The binder covers a patch of the Paracoccus protein SoxS made mostly of loops, with a little helix at two edges and a short piece of strand. Aromatic and aliphatic side chains lie here among exposed backbone groups and a few charges. The starting design is a helical minibinder of 74 residues that lays its second helix across this patch. All structures and changes in binding described here come from computation, and none has been measured.

The target sequence: MFRPALLAAALLAFPAAAEAPVDEGIRLLMLDRAGCIYCAQWKREILPAYARNPDGKAAPLAIVDIDGPFPDGLALDRMPVLTPTFVLLRDGIELGRIEGYAGRDFFWPMIGRLLDQGGVAVPGG

The starting binder: PDFDRIRELIEDNPVAGFQAVHQYAQYYGRSLSDEDKEELRDLFETLLEDYGEELEEFRINLDDLRDEFEDFLQ

Co-folded model of the target and the binder:
């Protein structure tokens, strides 16, 4: 009487597509508010292609309501006073910010300067 | 109050300063005291007088936006 080999069922736990915590690594925090005209414009003009842009890949986006509560572990230099405000974070610590949205022609150059000033490497950049 | 921060912003980044003034009027203008409404008017005039040409480079013409701004303060 031969016992068949037990195939150990490897529990293939597919990693959930968990969003990276806002306080870990390089992130771009976008401060938003309902009814914000400039936020809506940015969402129409930039957001659809954000993750495909090399600078956007270097600083994955996190959208947070300016009225809070903010995610834990953030060290912002100042309370934001307008939306949109974009805060470059390293491990939750502010490296710099861009306040407002001046339009499609200005956004990516300003992000590029922010990343450079923050010492953030951009793959393929 | 946020007005001191908005004045600093106007000097550092007039586009952001304008957007802060515009949004504050839009969200809160109807509920502001008369004193705070005058503060926002003073900031709008500062933007026009001192930064109007710079703002036009970003396609922001404050003379064209004056009536809308005043409507928010009603």

At the outset, the binder's Q19, H22 and Q23 gather around target Y38, while its Q26 and Y27 cover target residues R33 to I37. Binder V15, A16 and F58 meet the region around target E99, A102 and F106, and R5 reaches in from the first helix. Each mutant is made from the parent sequence, meaning the best design so far, and is compared with it. Substitutions always refer to the binder.

Q19L/Q26A/E57R is a large predicted loss for binding. In the parent, Q19 rests against target Y38 and hydrogen-bonds to the backbone of Y101, Q26 leans on target I37, and E57, in the third helix, has no lasting contact. The mutant cannot be placed reliably on the target. Leucine cannot make the hydrogen bond and alanine has little reach, but the blame cannot be assigned to any one substitution.

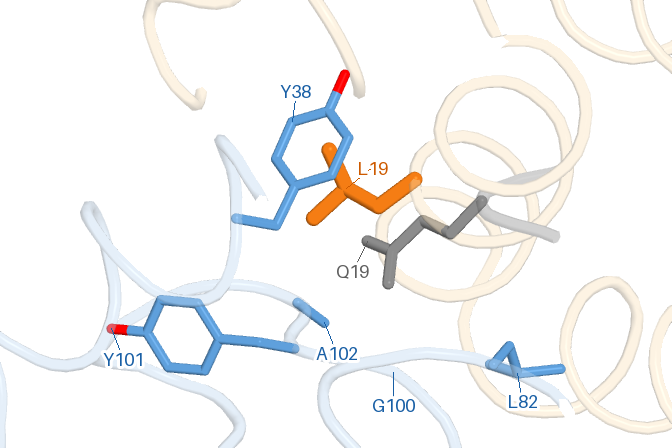
Q19L near target Y38, L82 and G100 to A102, with the old side chain in gray, the new one in orange and target residues in blue. Here and below, any dashes link polar atoms that lie close in one sampled model; only those that persist from model to model count as bonds in the text.

After A16E, the binder is expected to lose affinity relative to the parent sequence. A16 sits against target E99, and with glutamate in its place the binding position becomes uncertain. A larger, negatively charged side chain beside another acid probably brings both crowding and repulsion.

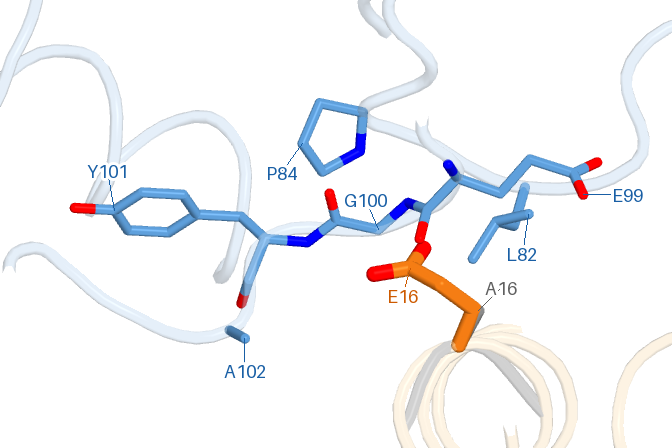
A16E laid onto the parent's pose, near target L82, P84 and E99 to A102.

F58Y likely makes the binder neither tighter nor looser, according to the prediction, and is not kept. Both rings, projecting from the third helix, lie against target A102 and F106. The added hydroxyl finds no evident partner, which suggests that the shared ring does the work.

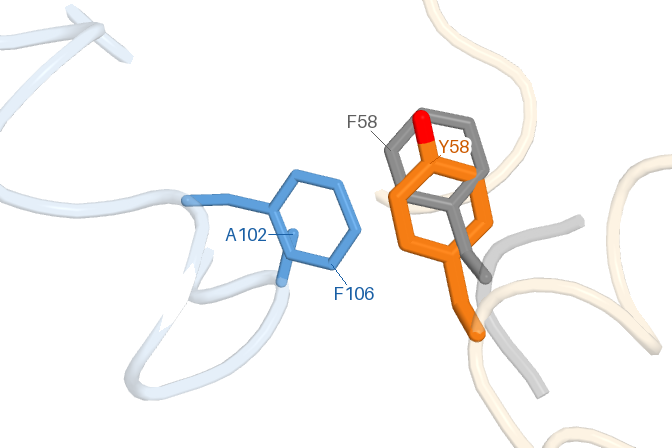
F58Y beside target A102 and F106.

On this prediction, A16Y would make binding weaker. Alanine's snug contact with target E99 gives way to a complex with no dependable arrangement. Tyrosine is uncharged, so its failure alongside glutamate points to a shortage of room at position 16.

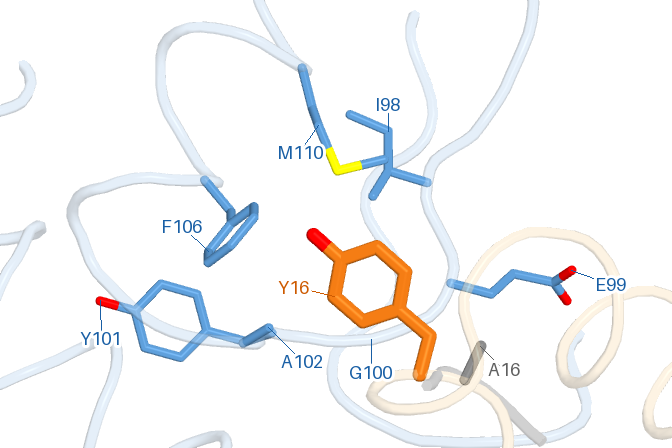
A16Y among target I98 to A102, F106 and M110.

The Q23M mutant should, by computation, bind less avidly than the parent. Q23, midway along the second helix, touches target Y38 and hydrogen-bonds to the backbone of T83. With methionine, no clear binding mode emerges. It has comparable length but lacks the amide, so it may leave that target backbone group covered and without a partner.

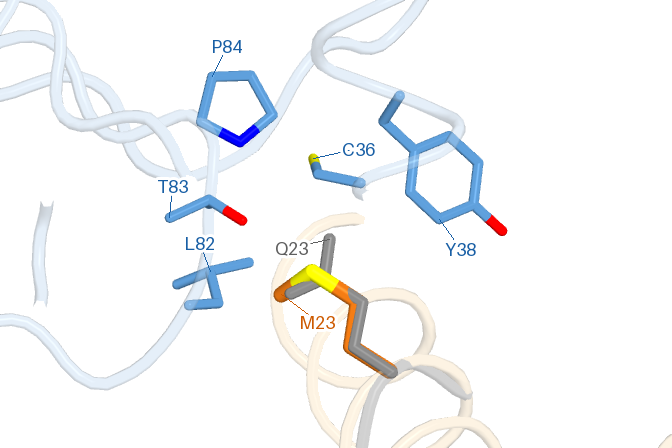
Q23M overlaid on the parent's pose, with target C36, Y38 and L82 to P84.

R59S is predicted to be binding-neutral, and the parent stays. R59, in a loop, only grazes target D105, and serine makes no steady contact at all. Elsewhere, binder N13 gains a hydrogen bond to the backbone of target E99. The arginine seems to contribute little in this background.

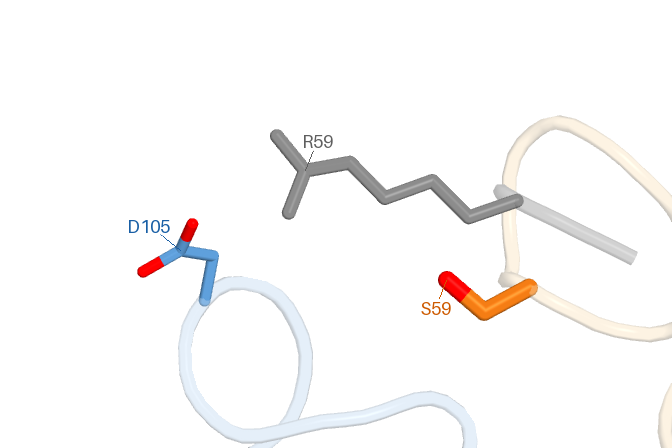
R59S near target D105.

After H22I, the binder shows a large computed loss in affinity. H22 both lies against target Y38 and hydrogen-bonds to it, whereas the isoleucine mutant has no trustworthy docked position. A branched aliphatic group offers neither a flat ring nor polar nitrogens, and either could be what the tyrosine needs.

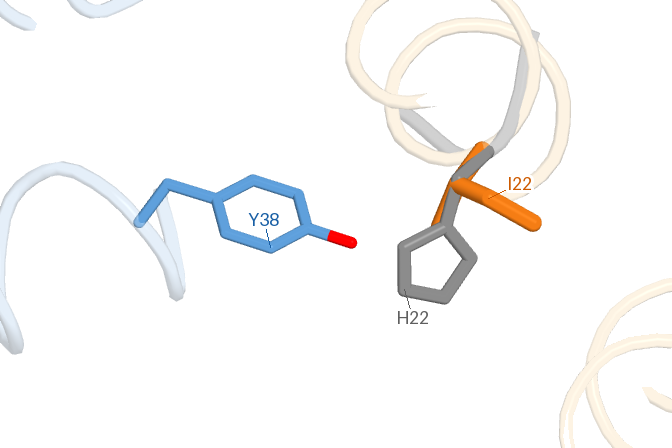
H22I superimposed on the parent's pose, next to target Y38.

R5K likely makes a looser binder than the parent, the model suggests. R5 rests on target V81 and forms a salt bridge with E99, despite the like charge of target R78 nearby. Lysine keeps the positive charge, yet the pose becomes doubtful. Arginine's longer reach and broad, hydrogen-bonding tip appear to matter beyond charge alone.

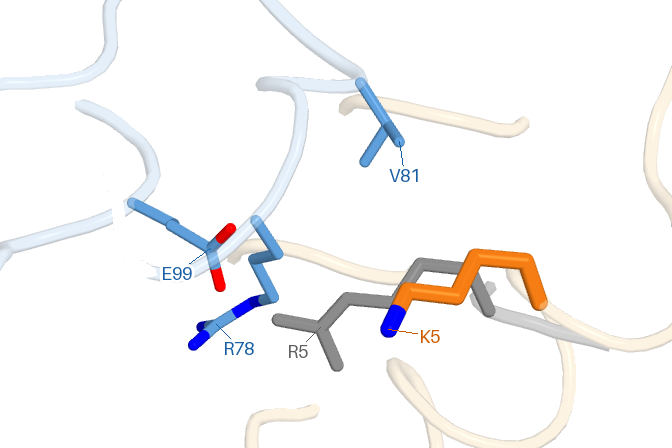
R5K with target R78, V81 and E99.

On this prediction, Q26I would make binding no different, so it is set aside. Glutamine lies against target I37, while isoleucine only brushes it, and binder Y27 loses its hydrogen bond to the backbone of target A34. Facing a hydrophobic residue with another apparently achieves little when the two hardly meet.

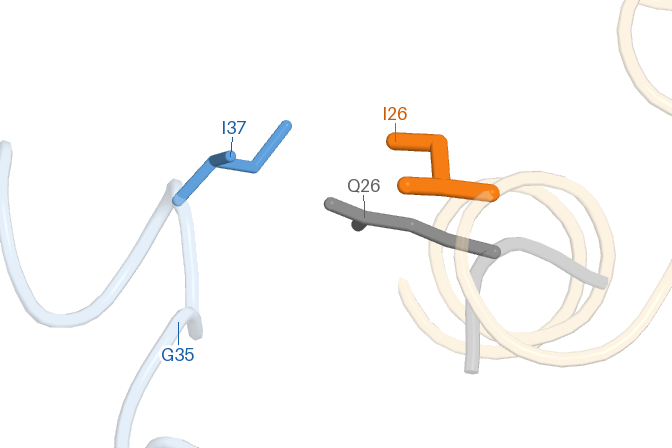
Q26I beside target G35 and I37.

The L9A mutant is expected to bind less avidly than the parent. L9, in the first helix, has only light contact with target V81, L82 and E99, but trimming it leaves the complex poorly defined. Such faint contacts hardly explain the loss. Leucine may also help hold the binder's own helices in position.

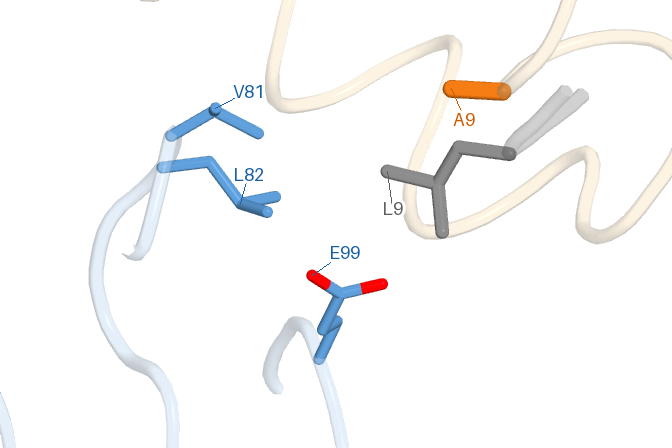
L9A near target V81, L82 and E99.

V15E is a modelled loss for binding. V15, near the start of the second helix, nestles against target A102, and the glutamate mutant finds no convincing fit. A carboxylate pressed toward a methyl group would probably give up water and receive no polar partner in exchange.

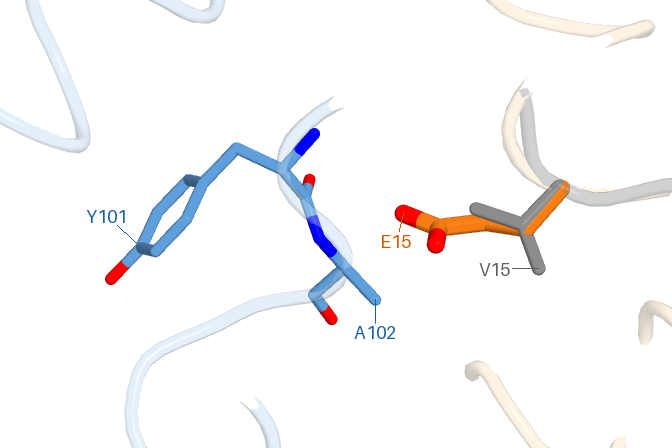
V15E placed on the parent's pose, with target Y101 and A102.

After L9D, the binder is predicted to lose a great deal of affinity. Leucine's glancing contacts with target V81, L82 and E99 again give way to an unresolved pose. Like alanine, aspartate removes hydrophobic bulk. It also brings a negative charge near E99 and favors helices poorly, which could account for the steeper drop.

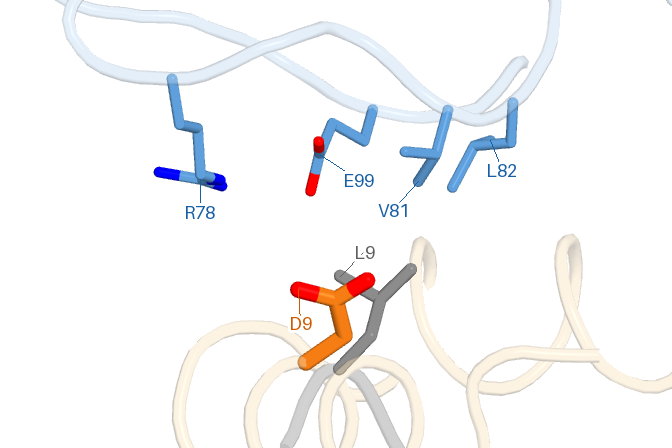
L9D among target R78, V81, L82 and E99.

Q26M likely leaves the binder neither tighter nor looser in the calculation, and is not carried forward. Methionine trades glutamine's firmer contact with target I37 for a light touch on G35 and I37. Together with the isoleucine result, this suggests a tolerant site where extra hydrophobicity earns nothing.

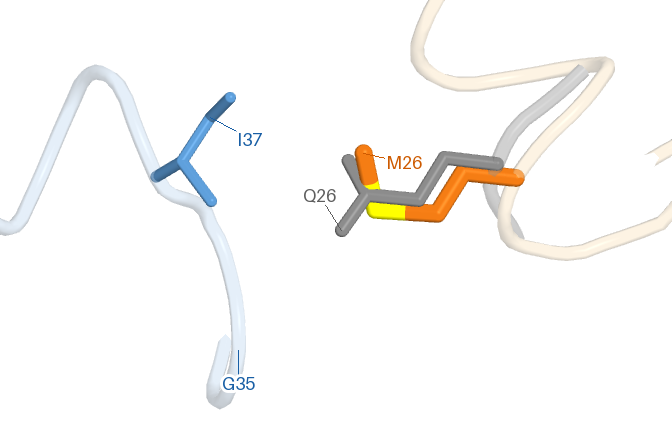
Q26M next to target G35 and I37.

On this prediction, E54F would make binding stronger, and the mutant becomes the parent sequence. Neither glutamate nor phenylalanine at this third-helix position keeps in touch with the target, so the contacts do not explain the gain. An effect on the binder's own packing or charge is possible.

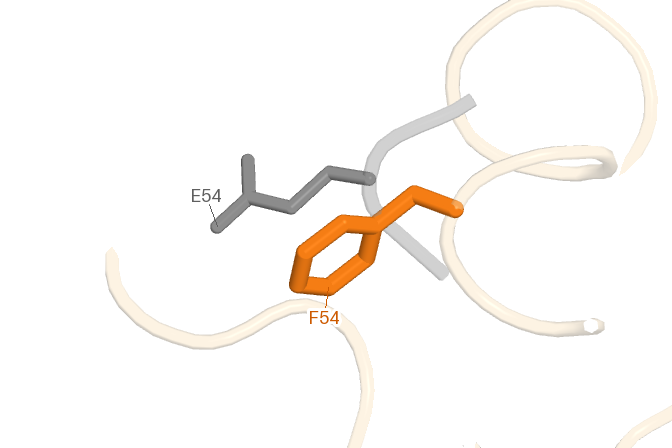
E54F, with no target residue close enough to be drawn.

The Y24Q mutant should, as modelled, bind more avidly than its E54F parent, and the substitution is kept. Tyrosine at this second-helix position just skims target V81, and so does glutamine. A smaller, more flexible side chain might let the helix settle better, but the contacts show no clear cause.

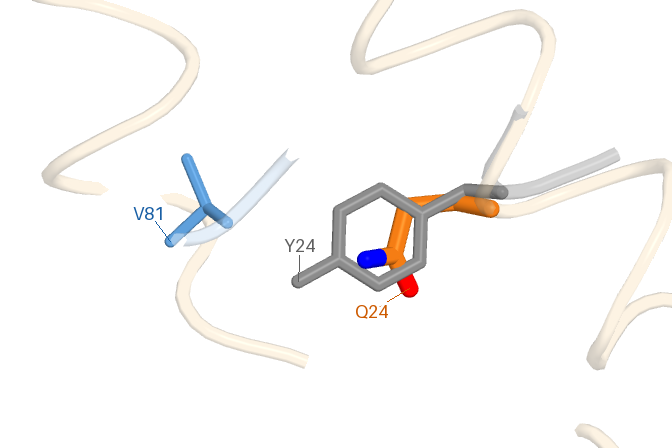
Y24Q near target V81.

A16G/Y27L/L65H is a large predicted gain for binding, and all three substitutions join the parent sequence. Where A16 pressed on target E99, glycine lightly touches L82 and E99. Y27 lay against target R33 and hydrogen-bonded to the backbone of A34 and C36, while leucine gives up those bonds and sits on G35. Position 65, in the fourth helix, stays clear of the target before and after. Binder I6 also comes to rest on target V81, and N13 bonds to the backbone of E99.

A closer approach allowed by glycine would fit the poor showing of larger residues at position 16. None of these three substitutions is tested alone, however, so the credit belongs to the set.

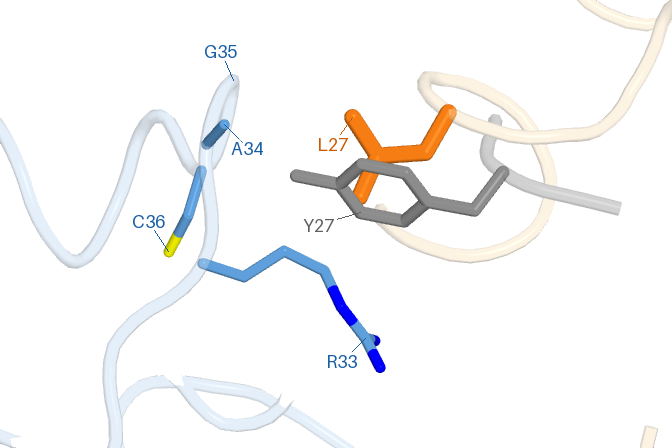
Y27L beside target R33, A34, G35 and C36.

After Q19F, the binder shows a predicted gain in affinity over the parent, and this substitution is kept too. Glutamine touched target Y38 and hydrogen-bonded to the backbone of Y101. Phenylalanine forgoes that bond and spreads across Y38, L82, G100, Y101 and A102. Around it, binder N13 gains a hydrogen bond to target E99, Q23 gains one to R33, and R59 meets F106. Binder R5 moves away from the like charge of target R78, and I6 loses its contact with V81.

The broad ring probably fills this hollow well enough to outweigh the lost bond. The earlier leucine at position 19 came with two other substitutions and a different parent, so it cannot tell us whether a smaller hydrophobic residue would serve.

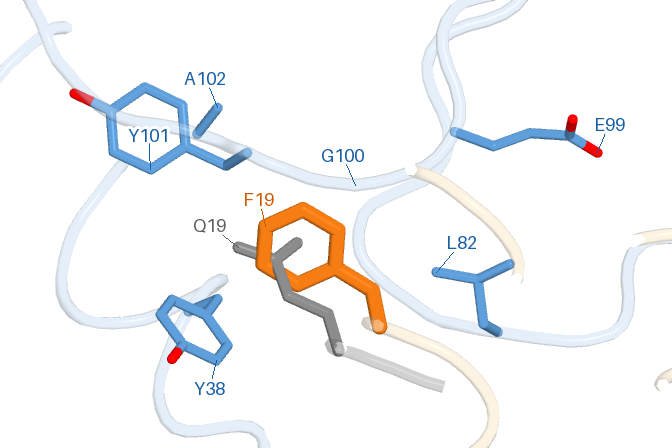
Q19F among target Y38, L82 and E99 to A102.

The best design overall carries A16G/Q19F/Y24Q/Y27L/E54F/L65H. It is predicted to bind far better than the starting design, with a confidently modelled interface.

Its sequence: PDFDRIRELIEDNPVGGFFAVHQQAQLYGRSLSDEDKEELRDLFETLLEDYGEFLEEFRINLDDHRDEFEDFLQ

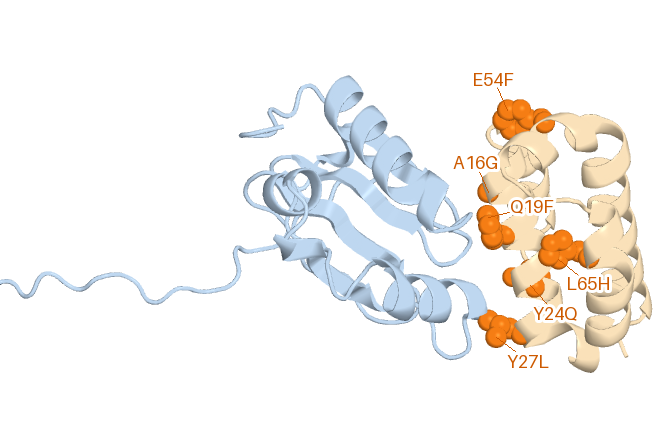
The whole final complex, with the target in pale blue, the binder in pale orange and side chains that differ from the start as orange spheres.

For this target, the predictions favor an interface built around Y38 and the neighboring loops. The binder's second helix supplies most of it: an aromatic ring at 19 spanning target Y38, L82 and G100 to A102, histidine at 22 against Y38, and glutamine at 23 to hydrogen-bond with R33 and T83. They also favor a hydrophobic residue at 15, a very small one at 16, and leucine at 9. Arginine is preferred to lysine at 5, where it ends up against target M79 and V81. At the edge, either phenylalanine or tyrosine suits position 58 beside target F106. In the final model, binder N13 bonds to target E99 and R59 forms a salt bridge with D105, although R59 was dispensable earlier.

Position 26 accepts several side chains. F54 and Q24 are favored for reasons the contacts leave open, and G16, L27 and H65 are supported only as a group. The predictions argue against acidic residues at 9, 15 and 16, bulk at 16, shrinking L9, and replacing the polar side chains at 22 and 23 with aliphatic ones.